# Design review: an antibody Fv against acyl carrier protein

The starting design is an antibody Fv modelled on acyl carrier protein from the Bacillus subtilis group.

Target: MTQLALIERVKNCLQRINIVVNELNVDTVIGRGELELDSIKFMEFFVELENEFNIVIDYREIFQNGQEKSLSVLLMYLENKLNSTHV

Starting design: VH: EVQLVESGGGLVQPGGSLRLSCAASGFTSTYDTLHWVRQSPGKGLEWVARIDLLLKQPRYADSVKGRFTISADTSKNTAYLQMNSLRAEDTAIYYCSRRRYTLFGLPVYWGQGTLVTVSS VL: DIQMTQSPILLSASVGDRVTITCRASQDIDNYLAWYQQRTNGSPRLLIYSASRLSSGVPSRFSGSRSGTDFTLTISSLQPEDEADYYCQQNLIPPYTFGAGTKVEIK

This is the structural model for those sequences.
């Protein structure tokens, strides 16, 4: 799956939880700033990602090791998770 | 290791134009973002613009919006800053900087800078 | 735009001293703050990202902390090579504004 296709599916997940997405950048902070999500929408987003990609996500593990909560970090995590689920 | 080299600085009159280049060598990533940051006496560091290399979506400081255009040619591993309608206050050393997002950290690379002087 | 108010402007200290530089954001930026070092005639160098995370290759005498919108860079034992200008930068939302800088001098 291409990186652009991955981003498009992530954008669709945001749209399904009624979040208007005008422009995304790989450095967009998820949940703050340019992409504000309250705690309920933040959790709904990750549930939607799990459903879209048929995976289990621990979002705290993605970001607790000092990574910024950027779209790029999420995309790298999803790429790694999807590769490891095809064992 | 990534190395960044800026070029295209020089002396230009007010209202003139310059195009800066930032050439990268070494390993690059499509998840990198590229930034222009300038430094002038008395103002310190000032963020100017950035572009993500995957979606190529630009952002600008208000002070340059409408006058400067950031772009990237990923096939040449090079980014550009087109500077139009230059003003005296644009006089600065212009650095390019590349942020590399990883799952384990945030390496940041800087060039050595190129001087832009806007003077009558 | 988010303003970053950095203090002090100038700090003079002896080798071995504990040095503290502060930066205040004009609004909540969570932990999206970076600290940069710039030596004379050098390019900026990332020291700290995400308010408290040490960048690779940076000596452990550097540390960062956050209390609300107040951010602190600490050098636990100042070394001669730490003589430089120091800048904070918010990374939450463009424009990614810098503080005005702190010059650290060895006396």
């Amino acid at each position: 799956m291409t990186q652009l296709a991955l981003i498009e599916r992530v954008k669709n997940c945001l749209q399904r939880i009624n979040i208007v997405v005008n422009e995304l950048n790989v450095d967009t902070v998820i949940g703050r700033g340019e992409l504000e999500l309250d705690s309920i929408k933040f959790m709904e987003f990750f549930v939607e990602l799990e459903n879209e990609f048929n995976i289990v996500i621990d979002y705290r593990e993605i970001f607790q090791n000092g990574q910024e909560k950027s779209l790029s970090v999420l995309l790298m995590y999803l790429e790694n998770k999807l590769n490891s689920t095809h064992v | 290791e990534v190395q960044l080299v800026e070029s295209g600085g020089g002396l230009v009159q007010p209202g003139g134009s310059l195009r800066l280049s930032c050439a990268a060598s070494g390993f690059t990533s499509t998840y990198d973002t590229l930034h222009w940051v300038r430094q002038s006496p008395g103002k310190g560091l000032e963020w100017v613009a950035r572009i993500d290399l995957l979606l190529k979506q630009p952002r600008y400081a208000d002070s340059v919006k409408g006058r400067f255009t950031i772009s990237a040619d990923t096939s040449k591993n090079t980014a550009y800053l087109q500077m139009n309608s230059l003003r005296a206050e644009d006089t600065a050393i212009y650095y390019c900087s590349r942020r590399r997002y990883t799952l384990f950290g945030l390496p940041v690379y800087w060039g050595q800078g190129t001087l832009v002087t806007v003077s009558s | 735009d988010i303003q970053m108010t950095q203090s002090p402007i100038l700090l003079s200290a002896s080798v071995g001293d504990r040095v503290t530089i502060t930066c205040r954001a004009s609004q909540d930026i969570d932990n999206y703050l970076a600290w940069y070092q710039q030596r004379t005639n050098g390019s900026p160098r990332l020291l700290i990202y995400s308010a408290s995370r040490l960048s690779s290759g940076v000596p452990s005498r550097f540390s960062g902390s956050r209390s609300g919108t107040d951010f602190t860079l600490t050098i636990s034992s100042l070394q001669p090579e730490d003589e430089a200008d120091y800048y904070c930068q918010q990374n939450l939302i463009p424009p990614y504004t810098f503080g005005a800088g702190t010059k650290v001098e060895i006396k």

Numbering is sequential along each chain. Every structure and outcome here is computed, not measured.

Heavy-chain Y31 and L54 rest on the target's helices, around L75 and I7 respectively. Heavy-chain CDR-H2 also meets the target's E23–D27 loop, while CDR-H3 and the light chain share its G66–S70 loop. The light chain also covers target V29, R32 and G33. Each variant is compared with the parent sequence, the best design up to that point.

## 1. Heavy-chain R99E, light-chain Y32E

This pair is predicted to make the binder far less sticky toward the target, and no reliable pose emerges. In the parent, heavy-chain R99 forms a salt bridge with target E68 and light-chain Y32 lies against it. Two new carboxylates there plausibly repel E68.

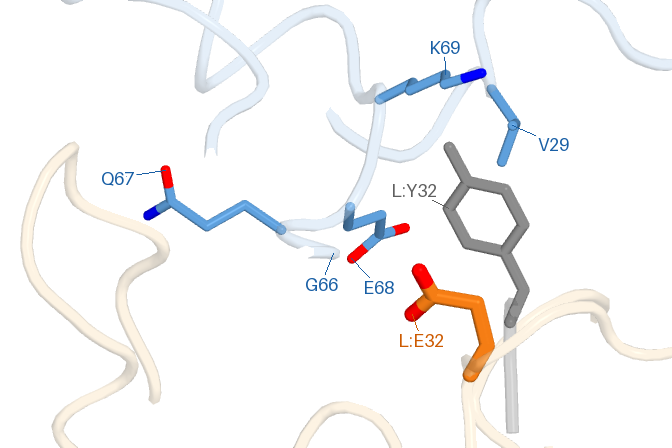
Light-chain Y32E near target V29, E68 and K69, with the old side chain gray, the new one orange and the target blue. Here and below, any dashes link polar atoms that lie close in one sampled model; only those that persist from model to model count as bonds in the text.

## 2. Heavy-chain Y31M/D32E, light-chain L92E/P94A

With these substitutions, the binder is expected to underperform the parent sequence. Heavy-chain M31 lacks the tyrosine's hydrogen bond to target E79 and its contact with M76. Light-chain E92 gains a salt bridge to target R32 but leaves V29 and G33, so lost packing may outweigh the new charge pair. The other two positions hardly engage the target.

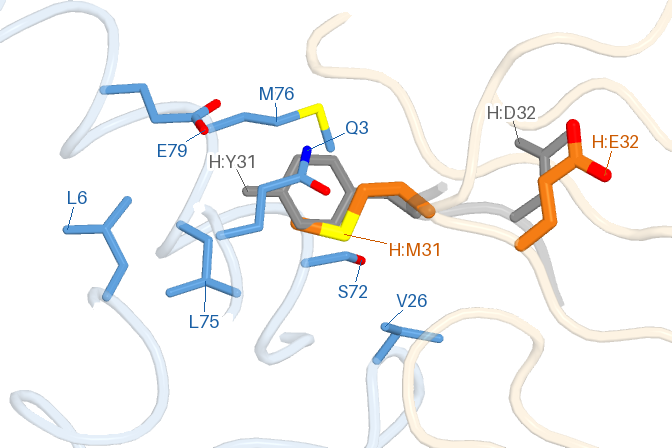
Heavy-chain Y31M/D32E near target V26, M76 and E79.

## 3. Heavy-chain Y31N/R99E/Y101L, light-chain S50P

Predicted binding deteriorates sharply, with no dependable pose. The heavy chain gives up rings that cover target L75 and S70 and again reverses the charge facing E68. Light-chain proline cannot replace the serine's hydrogen bond to the target G66 backbone. Any of these could contribute.

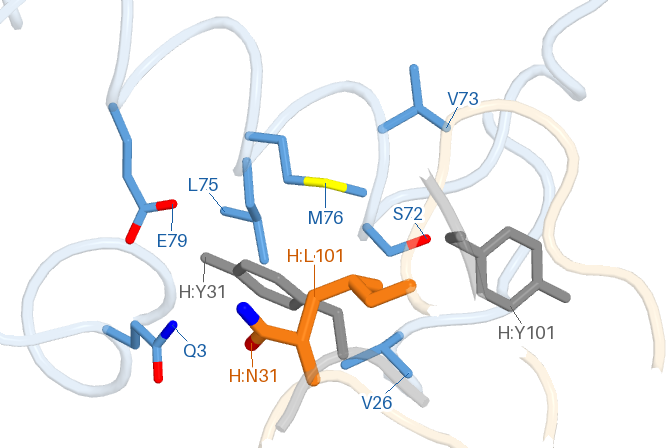
Heavy-chain Y101L/Y31N, overlaid on the parent's pose, near target S72, L75 and E79.

## 4. Heavy-chain L55F, light-chain D28Y

The prediction classes this variant as affinity-reducing. Heavy-chain F55 reaches further than leucine, adding target V26 and L71. However, light-chain D28 and its neighbour D30 both lose their salt bridges to target R32, which the extra packing apparently does not repay.

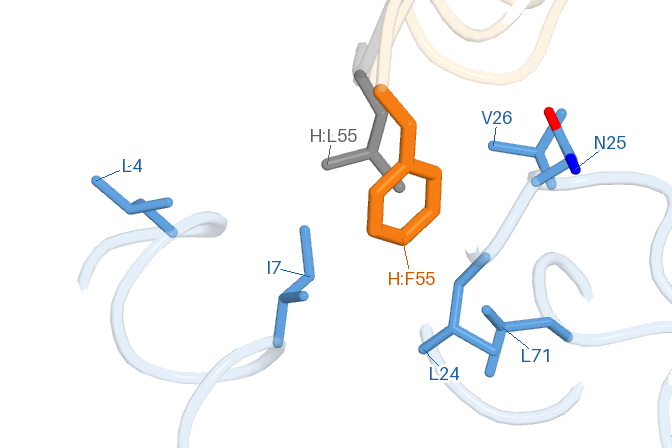
Heavy-chain L55F near target I7, V26 and L71.

## 5. Heavy-chain D52M, light-chain Y96T

The modelled interaction loses much of the parent's strength, and the pose becomes uncertain. In the parent, heavy-chain D52 hydrogen-bonds to the target V26 backbone and light-chain Y96 to target D27. Methionine lacks the carboxylate and threonine is probably too short, so this loop may lose both anchors.

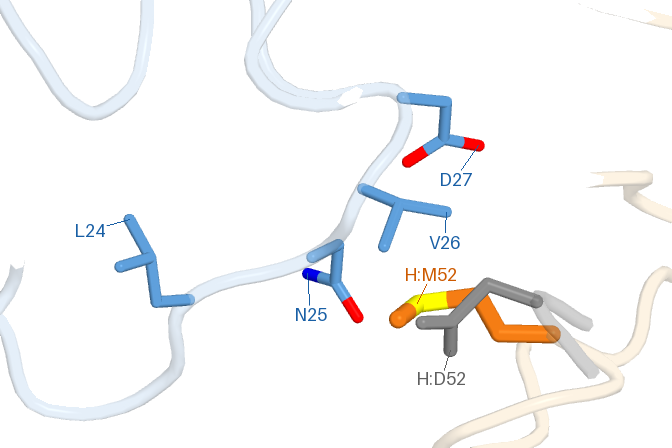
Heavy-chain D52M near target N25, V26 and D27.

## 6. Light-chain Y32W/Y49M

Predicted binding is diminished. Light-chain W32 still covers target V29 and E68, but only packs against K69, whose backbone the tyrosine hydrogen-bonds. Light-chain M49 loses a marginal contact. The salt bridge from heavy-chain R99 to target E68 also disappears, perhaps disturbed by the larger ring.

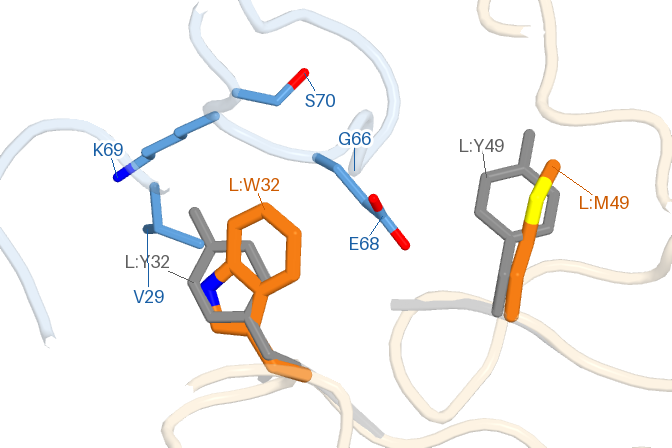
Light-chain Y32W/Y49M near target G66, E68 and K69.

## 7. Heavy-chain Y31F/L54Q, light-chain R53K/L92F

In the model, these substitutions leave the binder much less sticky. Heavy-chain F31 has no hydroxyl for target E79, and Q54 keeps only target Q3, abandoning hydrophobic L4, I7 and V26. These losses look likelier causes than light-chain F92, which retains leucine's partners, or K53, which shifts from target G66 to N65.

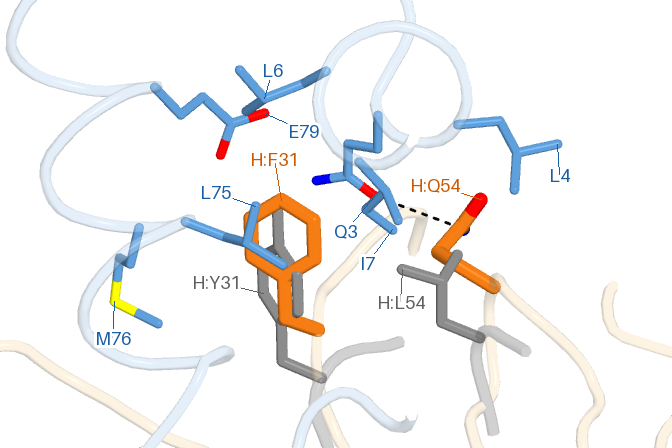
Heavy-chain Y31F/L54Q near target Q3, I7 and E79.

## 8. Heavy-chain L54Q, light-chain Y32N

Carrying this pair, the binder is expected to fall far behind the parent sequence, without a credible pose. Glutamine again replaces the leucine on the target's hydrophobic patch, while asparagine removes the ring over target V29 and E68. Their effects cannot be separated.

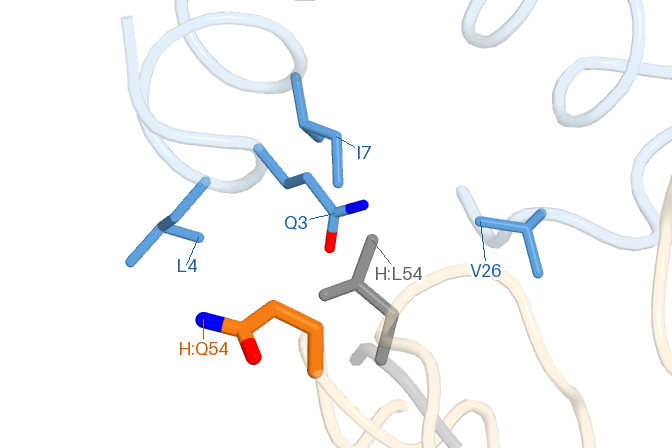
Heavy-chain L54Q near target L4, I7 and V26.

## 9. Heavy-chain L103P, light-chain R53N

Computed binding remains comparable, and the parent sequence stays. Heavy-chain P103 keeps the backbone hydrogen bond to target Q67 but leaves M76 and Y77, while light-chain N53 only grazes the target. Target E68 exchanges its salt bridge with heavy-chain R99 for a hydrogen bond with heavy-chain Y101. Gains and losses seem to balance.

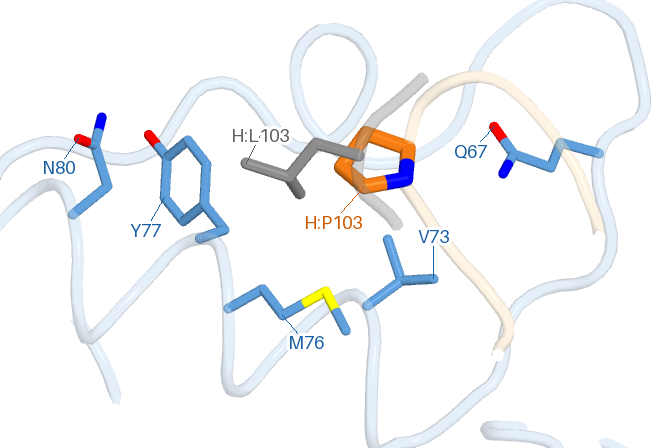
Heavy-chain L103P near target Q67, M76 and Y77.

## 10. Heavy-chain Y31P/D52E/R59N, light-chain N91S

This variant is predicted to be strongly affinity-reducing and finds no trustworthy pose. The heavy chain loses its ring on the target helix, lengthens the acid that bonds to target V26, and drops the arginine bridging target E23 and E34. Light-chain N91 makes little contact in the parent, so the heavy-chain changes are more suspect.

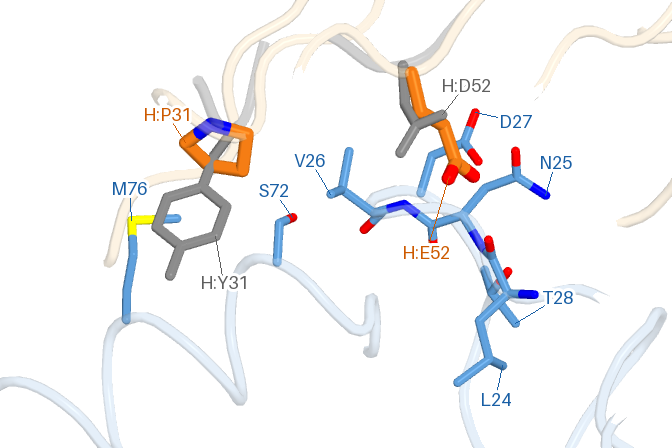
Heavy-chain Y31P/D52E, overlaid on the parent's pose, near target V26, S72 and M76.

## 11. Heavy-chain Y31R, light-chain Y32W

The predicted interaction weakens greatly, and its geometry is unresolved. Variant 6 holds a pose with light-chain Y32W, which casts suspicion on heavy-chain R31. Arginine could pair with target E79, but probably covers L75 and M76 less well than tyrosine.

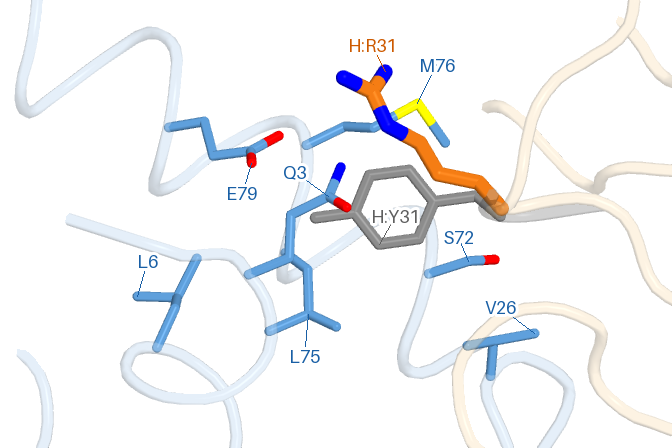
Heavy-chain Y31R, overlaid on the parent's pose, near target L75, M76 and E79.

## 12. Light-chain R53T/I93E

Predicted binding is enhanced, and this variant becomes the parent sequence. Light-chain E93 trades isoleucine's packing on target G33 for packing on E34 and a hydrogen bond to its backbone, which may outweigh the nearby like charge. Light-chain T53 merely brushes target N65 and G66. Neither substitution is tested alone.

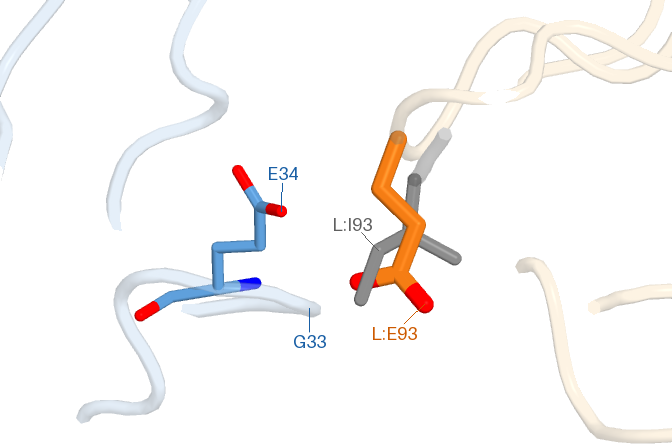
Light-chain I93E near target G33 and E34.

## 13. Heavy-chain T30V/Q57T, light-chain N31D/Y32Q

Together these make the modelled binder stickier, and all four carry forward into the parent sequence. Heavy-chain V30 packs against target Q3 instead of hydrogen-bonding, and T57 preserves the bond to target N25. Light-chain Q32 retains only target V29, and D31 sits loosely by K69.

Nearby, light-chain D30 gains a salt bridge to target K69, and S50 adds hydrogen bonds to the target Q67 and E68 backbone. Removing the ring may let this loop settle closer, although the asparagine and glutamate variants show that removal alone is no guarantee.

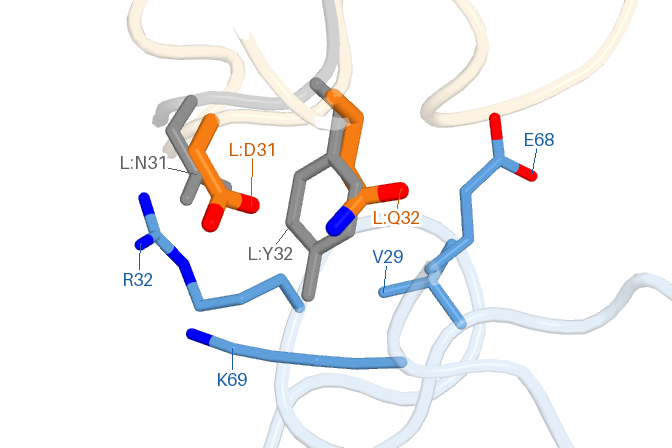
Light-chain Y32Q/N31D near target V29, E68 and K69.

## 14. Heavy-chain R50Y/D52L, light-chain D30W/Y96H

With this set, the binder is expected to trail the parent sequence badly, and no convincing pose appears. All four original residues make polar contacts: heavy-chain R50 and D52 and light-chain Y96 with target N25–D27, and light-chain D30 with target R32 and K69. The replacements probably cannot rebuild that network.

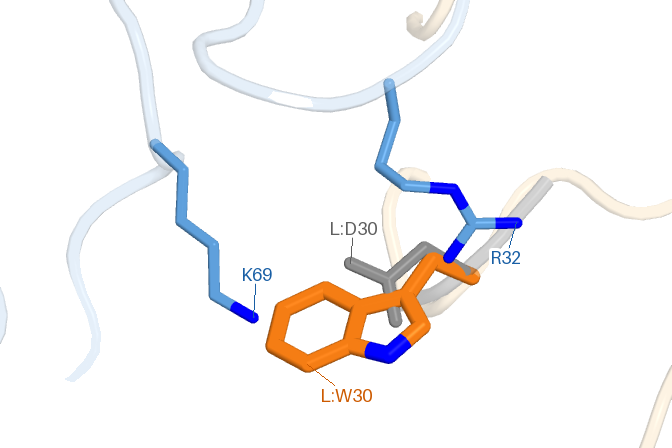
Light-chain D30W, overlaid on the parent's pose, near target R32 and K69.

## 15. Heavy-chain L55Y/L106F, light-chain D31L/Y49R

Modelled binding deteriorates severely, leaving the pose in doubt. The heavy-chain leucines lie against target I7 and E68, where rings may crowd the interface. The light-chain positions make only glancing contacts in the parent, so the cause remains unclear.

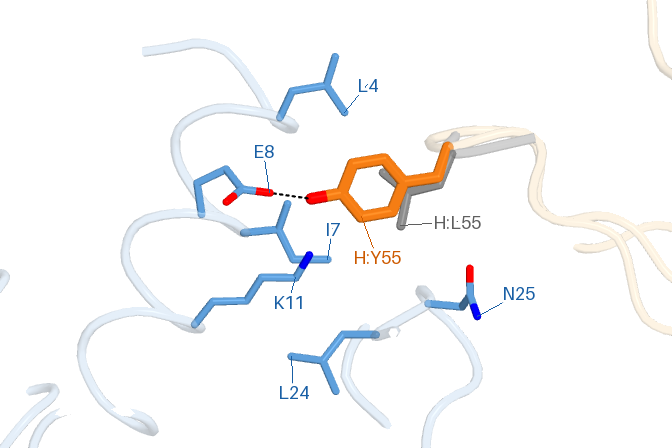
Heavy-chain L55Y near target I7, L24 and N25.

## 16. Heavy-chain T102D/V108I

The computed effect is affinity-reducing, which the direct contacts do not explain: heavy-chain position 102 skims the target before and after, and 108 has no stable contact. Heavy-chain L103 and light-chain S50 lose hydrogen bonds to the target's N65–E68 stretch, suggesting an indirect loop shift.

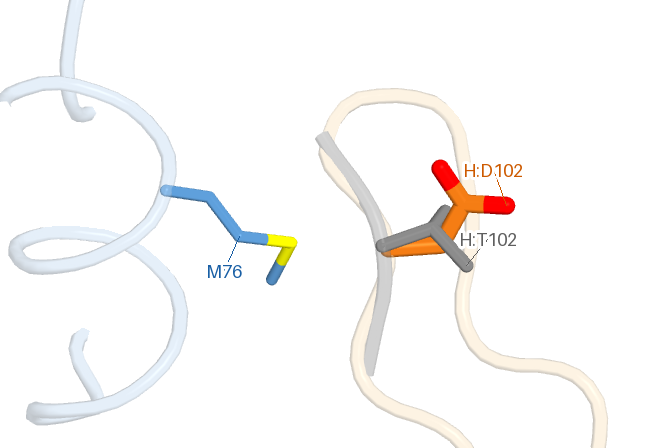
Heavy-chain T102D near target M76.

## 17. Heavy-chain T57N/L103H, light-chain D30Q/S50H

The predicted interaction is far weaker than the parent's. Light-chain Q30 forfeits the salt bridges to target R32 and K69, and H50 trades the G66–E68 backbone bonds for contact with E68 alone. Heavy-chain H103 leaves target N65, Q67 and M76 for K69, while N57 moves from target N25 to L24. The binder appears to shift into a poorer fit.

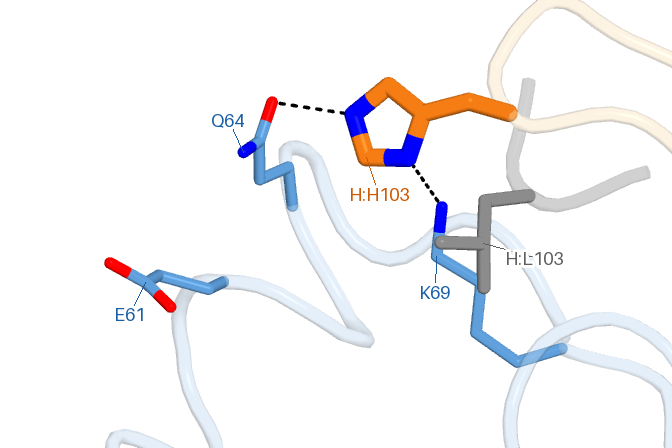
Heavy-chain L103H near target E61, Q64 and K69, with the parent overlaid on the new pose.

## What the target wants

Variant 13 is the best design, with a confidently modelled interface and far better predicted binding than the start. It carries heavy-chain T30V/Q57T and light-chain N31D/Y32Q/R53T/I93E.

Final design: VH: EVQLVESGGGLVQPGGSLRLSCAASGFTSVYDTLHWVRQSPGKGLEWVARIDLLLKTPRYADSVKGRFTISADTSKNTAYLQMNSLRAEDTAIYYCSRRRYTLFGLPVYWGQGTLVTVSS VL: DIQMTQSPILLSASVGDRVTITCRASQDIDDQLAWYQQRTNGSPRLLIYSASTLSSGVPSRFSGSRSGTDFTLTISSLQPEDEADYYCQQNLEPPYTFGAGTKVEIK

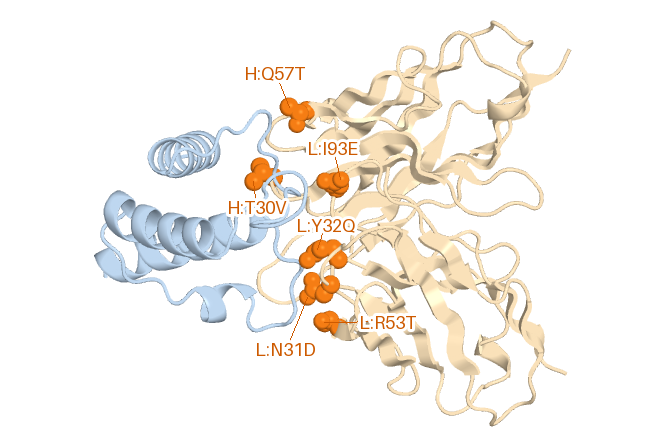
The final complex, with the target pale blue, the binder pale orange and substituted side chains as orange spheres.

Because every variant combines substitutions, preferences at single positions are inferences. On the target's helices, the predictions favor heavy-chain Y31, whose ring covers L75 and M76 while its hydroxyl reaches E79, and hydrophobic heavy-chain L54 against L4 and I7. For the target's N25–D27 loop, they favor the polar network of heavy-chain R50 and D52 and light-chain Y96.

They also favor complementary charges: light-chain aspartates at 28 and 30 for target R32, with D30 also reaching K69, and heavy-chain arginines at 59 for target E23 and E34 and at 99 for E68. The target's G66–E68 backbone suits a small hydrogen-bonding residue at light-chain 50. Light-chain Q32 and E93 are worth keeping with their accompanying substitutions.

The predictions argue against acid at heavy-chain 99, a polar residue at heavy-chain 54, and exchanging salt bridges or backbone hydrogen bonds for bulk.